Engineer: Which surface of the target, a bacterial BrnT family toxin, does this nanobody cover?

Analyst: A helical stretch bearing acidic and hydrophobic side chains, plus neighbouring loops. Every structure here, and every gain, loss or tie, is a computed estimate rather than a measurement.

Engineer: The target sequence is: MTPLQLRFVDNAFKHGVTEDEIWEVFLNRNLSCVIVLYRKSGAEKIYNALGASEAGRYLVIGFVKETERTYRVIHANDMKDFERKRFKKLRHKK

The starting binder is: QVQLVESGGGLVQAGGSLRLSCAASGSISSIYVWGWYRQAPGKQRELVAAINSEGWIYYADSVKGRFTLSRDNAKNTVYLQMNSLKPEDTAVYYCNVRTRRAYWGQGTQVTVSS

The predicted pose of the binder on its target:
């Protein structure tokens, strides 16, 4: 079994989101997490993972796919109000 | 509906081992994430270890190398093997599984004496 690896840049935690909370979002990736393309900067694609922690904290986690099994997390924030509404709608679709 | 039955907790001396078990029953075919959380008195509940159906596995830094999460899909059971136990591991341990919603075990006490 080859595990997913998350790598964290130094600033990934500056908004008070913990590593545990980020992992909780990614562990639920195919069930209740929504991943969208956020930005392209040249050839680099930045994705947002939208999900909730176990405690119900709604999070937006920015990351780059380095490989199929390694994601580099670049930031994590609480969702804004409109992101929470969008997330709840999209989560029901899954 | 999913029911969870936890077992294997107890009192153990530092350096000892325990194996926690969590057996799931009911509507179990849709379980996507299996995990263990723990909560010590006066502290927030923390994620200890979890595995999802894609084989993504997480261990908290405080338990890496000492705890091993395993899953027996035929028995719908997840295990937490806890070796080299420390007094800091003293907590109530909760099994958690996720389908479209979360399900929690009743909790099992682990007490590690020095």
């Amino acid at each position: 079994m080859t595990p997913l690896q998350l790598r964290f840049v130094d600033n990934a935690f500056k908004h008070g989101v913990t590593e545990d909370e980020i992992w909780e979002v990614f562990l639920n990736r195919n069930l209740s997490c929504v991943i969208v393309l956020y930005r392209k900067s040249g050839a680099e694609k930045i994705y947002n993972a939208l999900g909730a922690s176990e405690a119900g904290r709604y999070l937006v986690i920015g990351f780059v796919k380095e490989t199929e099994r390694t994601y580099r997390v670049i930031h994590a924030n609480d969702m804004k109000d409109f992101e929470r509404k969008r997330f709840k709608k999209l989560r029901h679709k899954k | 509906q999913v029911q969870l039955v936890e077992s294997g907790g107890g009192l153990v001396q530092a350096g000892g081992s325990l194996r926690l078990s969590c057996a799931a029953s009911g509507s179990i075919s849709s379980i996507y994430v299996w995990g263990w959380y723990r909560q010590a008195p006066g502290k927030q509940r923390e994620l200890v270890a979890a595995i999802n159906s894609e084989g993504w596995i997480y261990y908290a830094d405080s338990v890496k190398g000492r705890f091993t999460l395993s899953r027996d899909n035929a028995k719908n059971t997840v295990y937490l093997q806890m070796n080299s136990l420390k007094p800091e591991d003293t907590a109530v341990y909760y099994c958690n599984v996720r389908t479209r919603r979360a399900y929690w075990g009743q909790g099992t006490q682990v007490t590690v004496s020095s």

Numbering runs sequentially along each chain, with no antibody scheme. Each round changes the incumbent, the best design so far.

First, consider isoleucine in place of both Trp56 and Arg100 in the binder. Trp56, in CDR2, rests on target Leu4, Phe26 and Arg29; Arg100, in CDR3, grazes target Leu31 and Lys94. Does predicted binding rise, fall or hold?

Analyst: It falls sharply, and no reliable pose emerges. Losing the broad ring is a plausible cause, but the two changes cannot be separated.

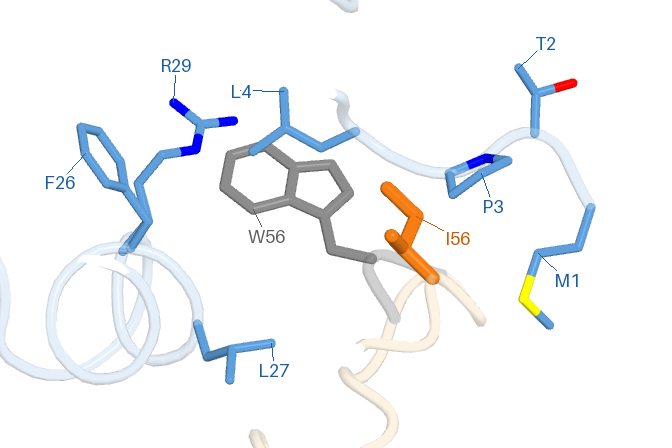
Isoleucine in place of Trp56, overlaid on the earlier pose near target Leu4, Phe26 and Arg29, with the old side chain gray, the new orange and the target blue. Dashes in these pictures mark polar contacts in a single prediction; a bond that most other predictions lack is treated as absent in the text.

Engineer: What are phenylalanine in place of Trp56 and asparagine in place of Arg98 likely to do? Arg98, in CDR3, brushes target Asn28, Leu31 and Glu54.

Analyst: Likely diminish binding greatly, with no dependable placement. One change shrinks a ring and the other removes a charge; either could be responsible.

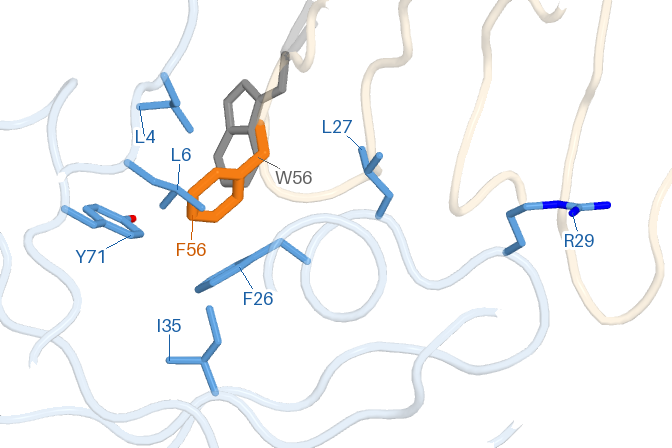
Phenylalanine in place of Trp56, with target Leu4, Phe26 and Arg29.

Engineer: The binder's own Glu54, in CDR2, makes a salt bridge to target Arg29 and a hydrogen bond to Asn30. Claim: with serine in its place, predicted binding stays about equal. True or false?

Analyst: False; it is far worse, and the pose becomes uncertain. Serine is uncharged and probably too short to replace those links.

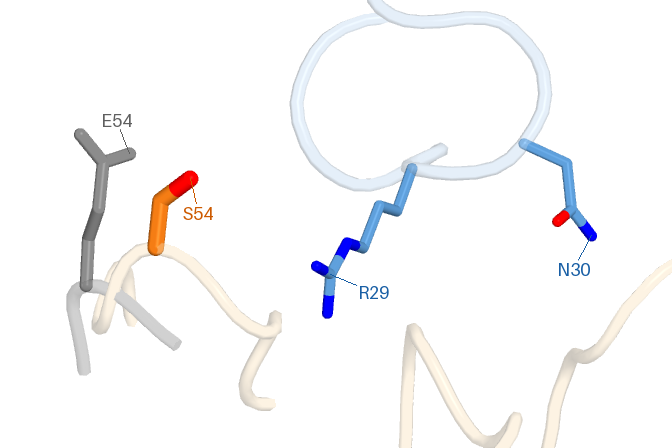
Serine in place of binder Glu54, with target Arg29 and Asn30.

Engineer: Tell me whether arginine in place of Trp34, with lysine in place of Arg98, affects binding. Trp34, in CDR1, has no steady target contact, and Arg98 has only its light ones.

Analyst: It seems to: predicted binding improves, making this the incumbent. Lys98 lies against target Leu31 and forms a salt bridge with target Glu54, while Arg34 makes no lasting contact. Binder Glu54 gains packing on target Asn30, though binder Arg45 loses its bridge to target Glu54 and binder Tyr32 leaves target Asn28. The lysine's bridge may help, but neither change is isolated.

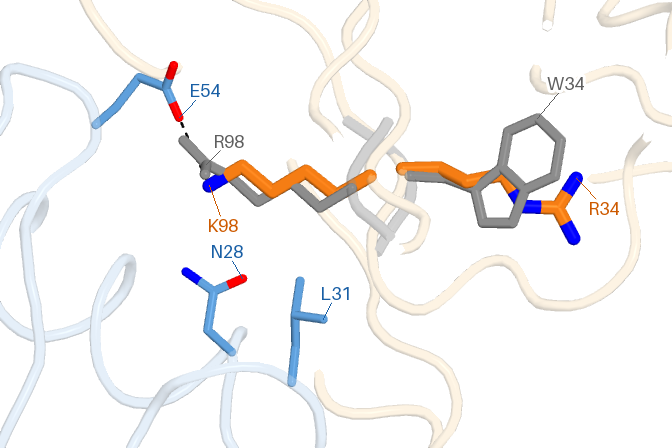
Lysine in place of Arg98 and arginine in place of Trp34, with target Asn28, Leu31 and Glu54.

Engineer: Tyr58, in CDR2, lies across target Glu19, Asp20 and Trp23. Can isoleucine in its place be regarded as beneficial?

Analyst: No, it is predicted to be very detrimental, leaving no credible pose. A branched aliphatic group presumably cannot replace a flat ring with a polar tip.

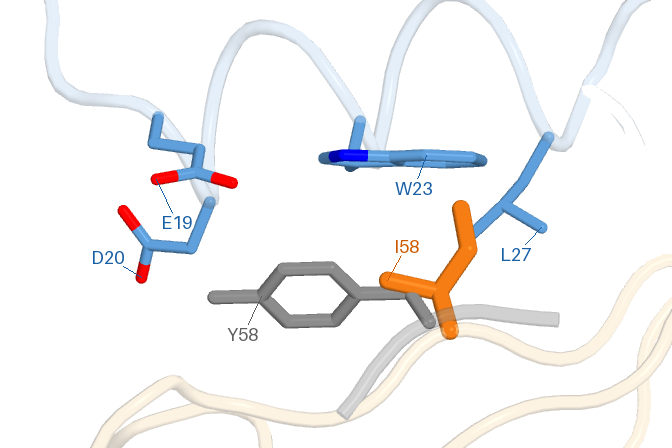
Isoleucine in place of Tyr58, overlaid on the earlier pose near target Glu19, Asp20 and Trp23.

Engineer: Consider methionine in place of Ile57, a CDR2 residue that just reaches target Trp23. Does it raise, lower or preserve binding?

Analyst: It lowers predicted binding. Methionine skims target Pro3, Leu4 and Trp23, and binder Ala50 settles against target Leu27. These added contacts do not explain the decline.

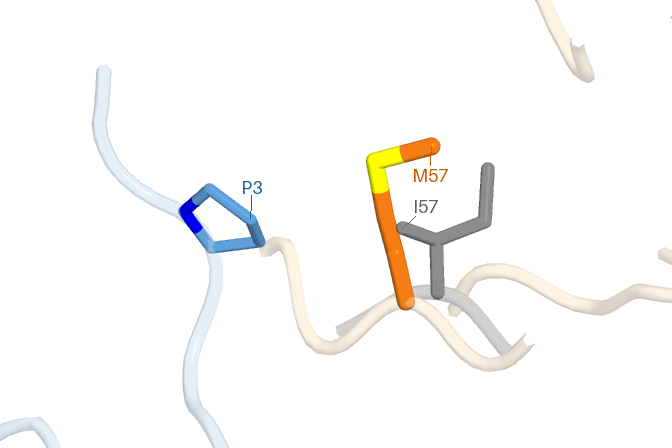
Methionine in place of Ile57, with target Pro3.

Engineer: What is valine in place of Trp56 likely to do alone, given the ring's contacts with target Leu4, Phe26 and Arg29?

Analyst: Likely diminish binding severely, with no trustworthy pose. This isolates the position and suggests the patch needs a large ring, consistent with both earlier paired changes.

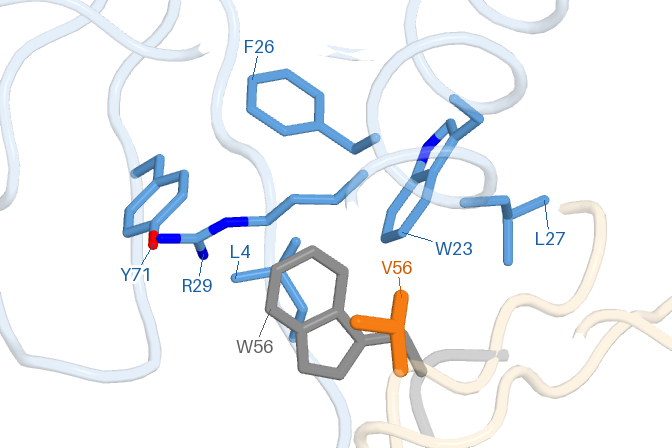
Valine in place of Trp56, with target Leu4, Phe26 and Arg29.

Engineer: Claim: threonine in place of Ile57, at the fringe of target Trp23, is predicted to bind about as well as the incumbent. True or false?

Analyst: False; it is predicted to bind better and is carried forward. The faint contact with Trp23 is unchanged, so contacts offer no reason. A small polar residue may suit this edge better than isoleucine or methionine.

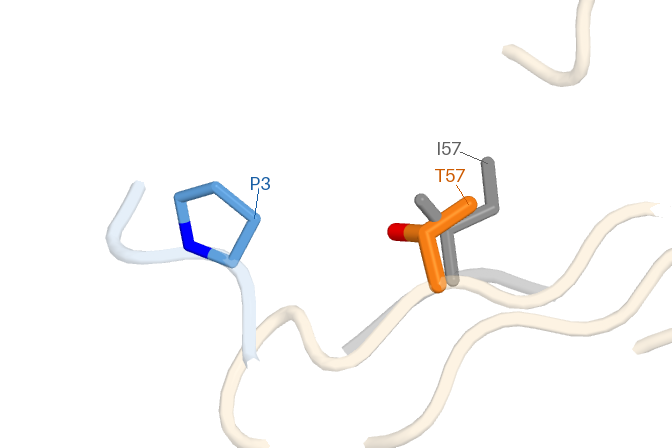
Threonine in place of Ile57, with target Pro3.

Engineer: Tell me whether tyrosine in place of Thr99, which grazes target Leu31 from CDR3, affects binding.

Analyst: It seems to: modelled binding weakens. Tyrosine still only grazes Leu31. Binder Tyr32 gains packing on target Asn28 and a hydrogen bond to Asn30's backbone, and binder Ala50 meets target Leu27. But binder Ser53 loses its hydrogen bond to target Asn30, and binder Glu54 its packing there. The added bulk may shift the loops unfavorably.

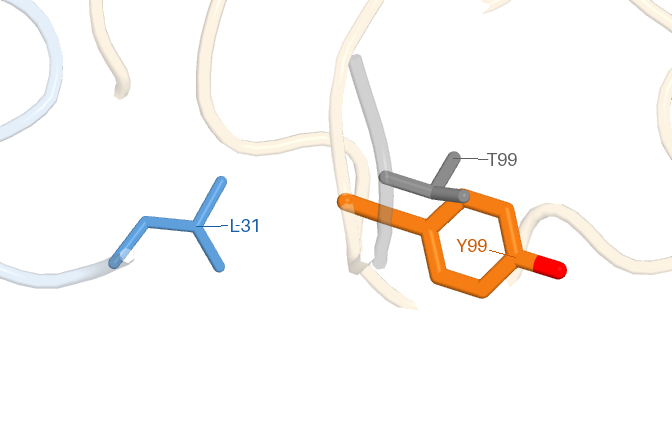
Tyrosine in place of Thr99, with target Leu31.

Engineer: Can phenylalanine in place of Tyr58, over target Glu19, Asp20 and Trp23, be regarded as beneficial?

Analyst: No, the predicted loss is large. The ring keeps Trp23 but loses both acidic residues. Binder Tyr37 gains packing on target Glu24, binder Tyr32 leaves target Asn30, and binder Glu46 comes near the like-charged target Asp20. Only a hydroxyl is removed, so that group appears important; in the starting model it hydrogen-bonds to Asp20.

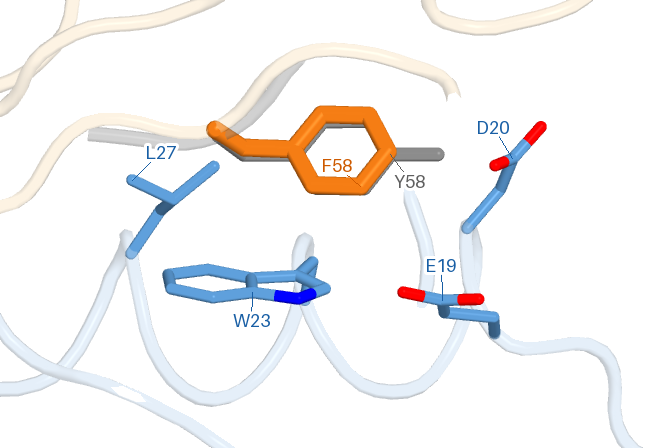
Phenylalanine in place of Tyr58, with target Glu19, Asp20 and Trp23.

Engineer: Consider proline in place of Val33 and lysine in place of binder Glu54. Val33, in CDR1, sits against target Leu27 and Asn28; the glutamate touches and hydrogen-bonds to target Asn30. Does binding rise, fall or hold?

Analyst: It falls steeply in the prediction, with no settled pose. Lysine could repel target Arg29 and proline could distort the loop, but their effects are entangled.

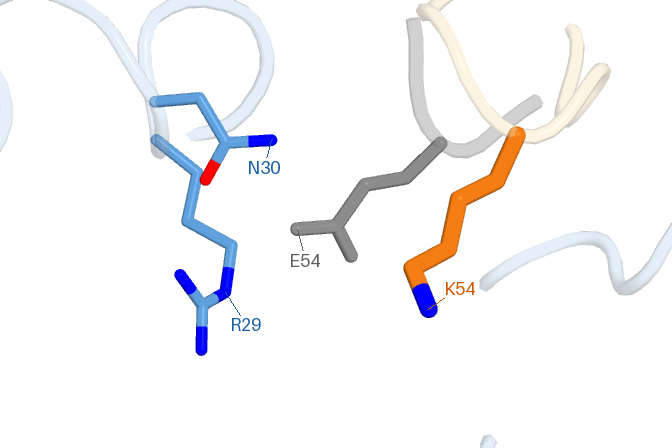
Lysine in place of binder Glu54, overlaid on the earlier pose near target Arg29 and Asn30.

Engineer: What is asparagine in place of Lys98 likely to do? The lysine contacts target Leu31 and pairs with target Glu54.

Analyst: Likely diminish binding greatly; the binder finds no convincing position. A long, positive side chain seems needed, so asparagine here may also account for some of round two's loss.

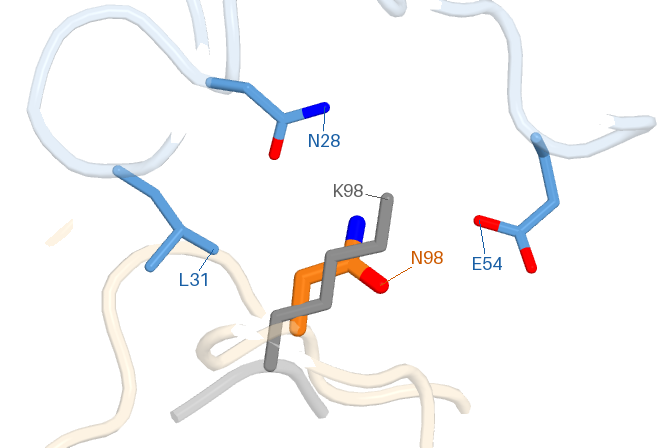
Asparagine in place of Lys98, overlaid on the earlier pose near target Asn28, Leu31 and Glu54.

Engineer: Ile31, in CDR1, has no steady contact with the target. Claim: asparagine in its place leaves predicted binding about equal. True or false?

Analyst: False; it is far better, and this becomes the incumbent. Asn31 nestles against target Asn30 and Leu31, displacing binder Tyr32 as their packing partner, and binder Ser53 loses its hydrogen bond to Asn30. In the framework, Arg45 regains its bridge to target Glu54 and Leu47 meets target Glu24. A compact amide may let the whole binder seat better.

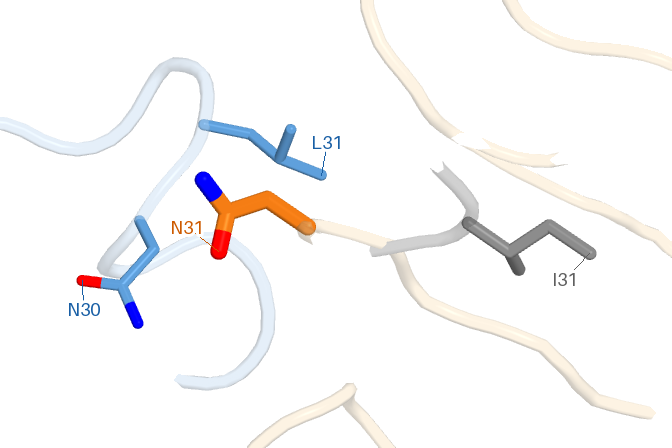
Asparagine in place of Ile31, with the old binder overlaid on the new pose near target Asn30 and Leu31.

Engineer: Tell me whether arginine in place of Tyr58, still on target Glu19, Asp20 and Trp23, affects binding.

Analyst: It seems to: predicted binding weakens drastically, without a reliable pose. Opposite charge is not enough beside these acids. Taken with isoleucine and phenylalanine, this suggests a need for both ring and hydroxyl.

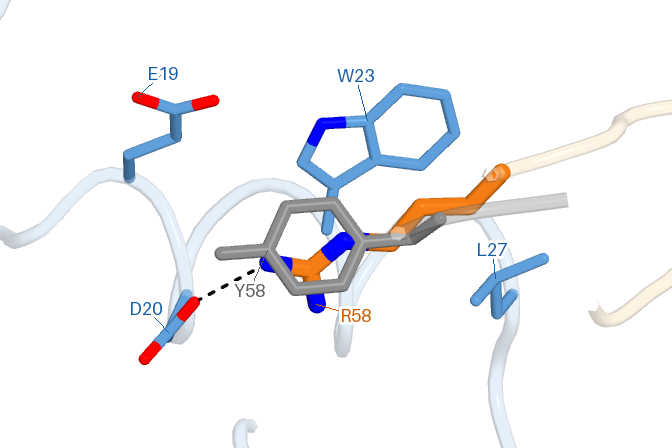
Arginine in place of Tyr58, with target Glu19, Asp20 and Trp23.

Engineer: Can lysine in place of Asn31, which lies against target Asn30 and Leu31, be regarded as beneficial?

Analyst: No, it is predicted to be detrimental. Lysine keeps Asn30 but loses Leu31, and binder Tyr58 slips off target Glu19. A long, charged side chain probably fits this loop less neatly.

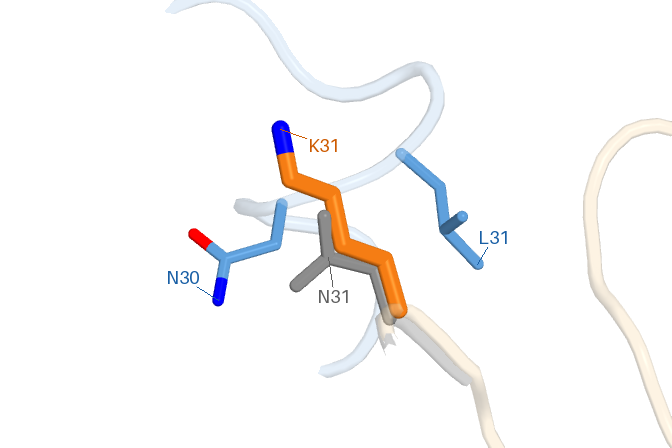
Lysine in place of Asn31, with target Asn30 and Leu31.

Engineer: Consider glycine in place of Val33, which contacts target Leu27 and Asn28, and phenylalanine in place of Tyr58, which covers target Glu19, Asp20 and Trp23. Does binding rise, fall or hold?

Analyst: Computed binding falls heavily, and the pose is unresolved. Phenylalanine alone is already costly in round ten, so glycine's share is unknown.

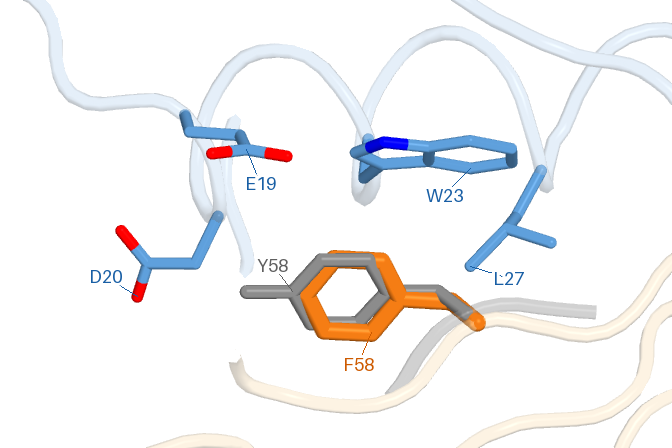
Phenylalanine in place of Tyr58, overlaid on the earlier pose near target Glu19, Asp20 and Trp23.

Engineer: What are aspartate in place of Tyr32 and arginine in place of Asn52 likely to do? Tyr32, in CDR1, now only brushes target Leu31. Asn52, in CDR2, rests on target Leu27 and hydrogen-bonds to its backbone.

Analyst: Likely diminish binding greatly, with no dependable pose. Arginine may be too bulky for that close backbone contact, though aspartate could contribute too.

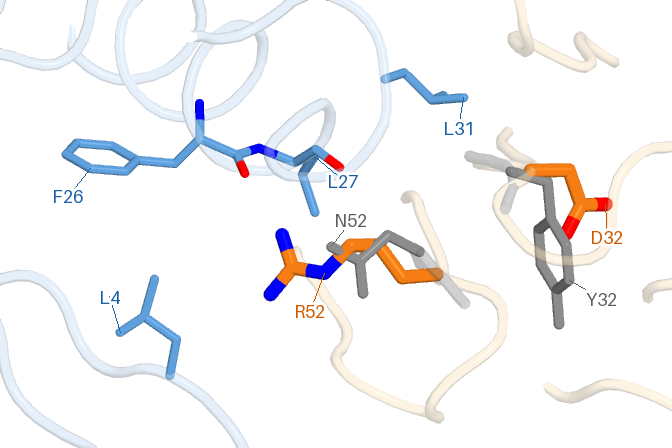
Arginine in place of Asn52 and aspartate in place of Tyr32, overlaid on the earlier pose near target Leu27 and Leu31.

Engineer: Which design comes out best overall?

Analyst: The one from round thirteen, carrying Asn31, Arg34, Thr57 and Lys98. It has a confidently modelled interface and is predicted to bind far better than the start.

Its sequence is: QVQLVESGGGLVQAGGSLRLSCAASGSISSNYVRGWYRQAPGKQRELVAAINSEGWTYYADSVKGRFTLSRDNAKNTVYLQMNSLKPEDTAVYYCNVKTRRAYWGQGTQVTVSS

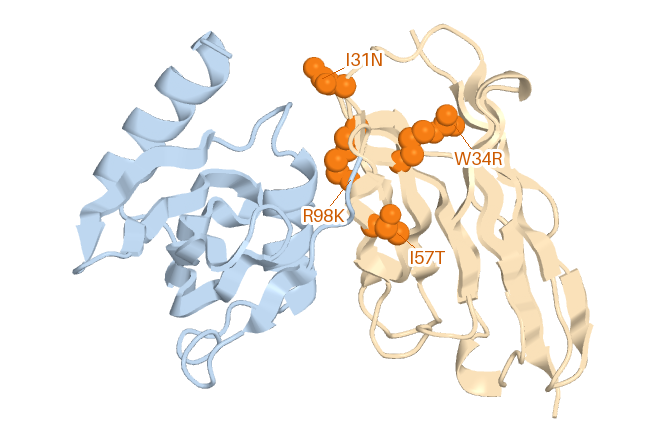
The final complex, with the target pale blue, the binder pale orange and side chains that differ from the start as orange spheres.

Engineer: What does this target want from a binder?

Analyst: The predictions favor three features in CDR2: a large ring, Trp56, on target Leu4, Phe26, Arg29 and Tyr71; a hydroxyl-bearing ring, Tyr58, on target Glu19, Asp20 and Trp23; and an acid, binder Glu54, facing target Arg29 and Asn30. They also favor compact, polar Asn31 and Thr57, and a long positive side chain at binder position 98, although its salt bridge is not among the final model's contacts.

Binder Val33 and Asn52 cover target Leu27, but are changed only in pairs, so their requirements are less certain. Framework Tyr37, Arg45, Leu47 and Trp104 engage the target's Glu24 or Glu54 and remain untested, as does binder Asp61, near the like-charged target Glu19.

The predictions argue against shrinking binder Trp56, replacing Tyr58, removing the charge at 54 or 98, or using lysine at 31, methionine at 57 or tyrosine at 99.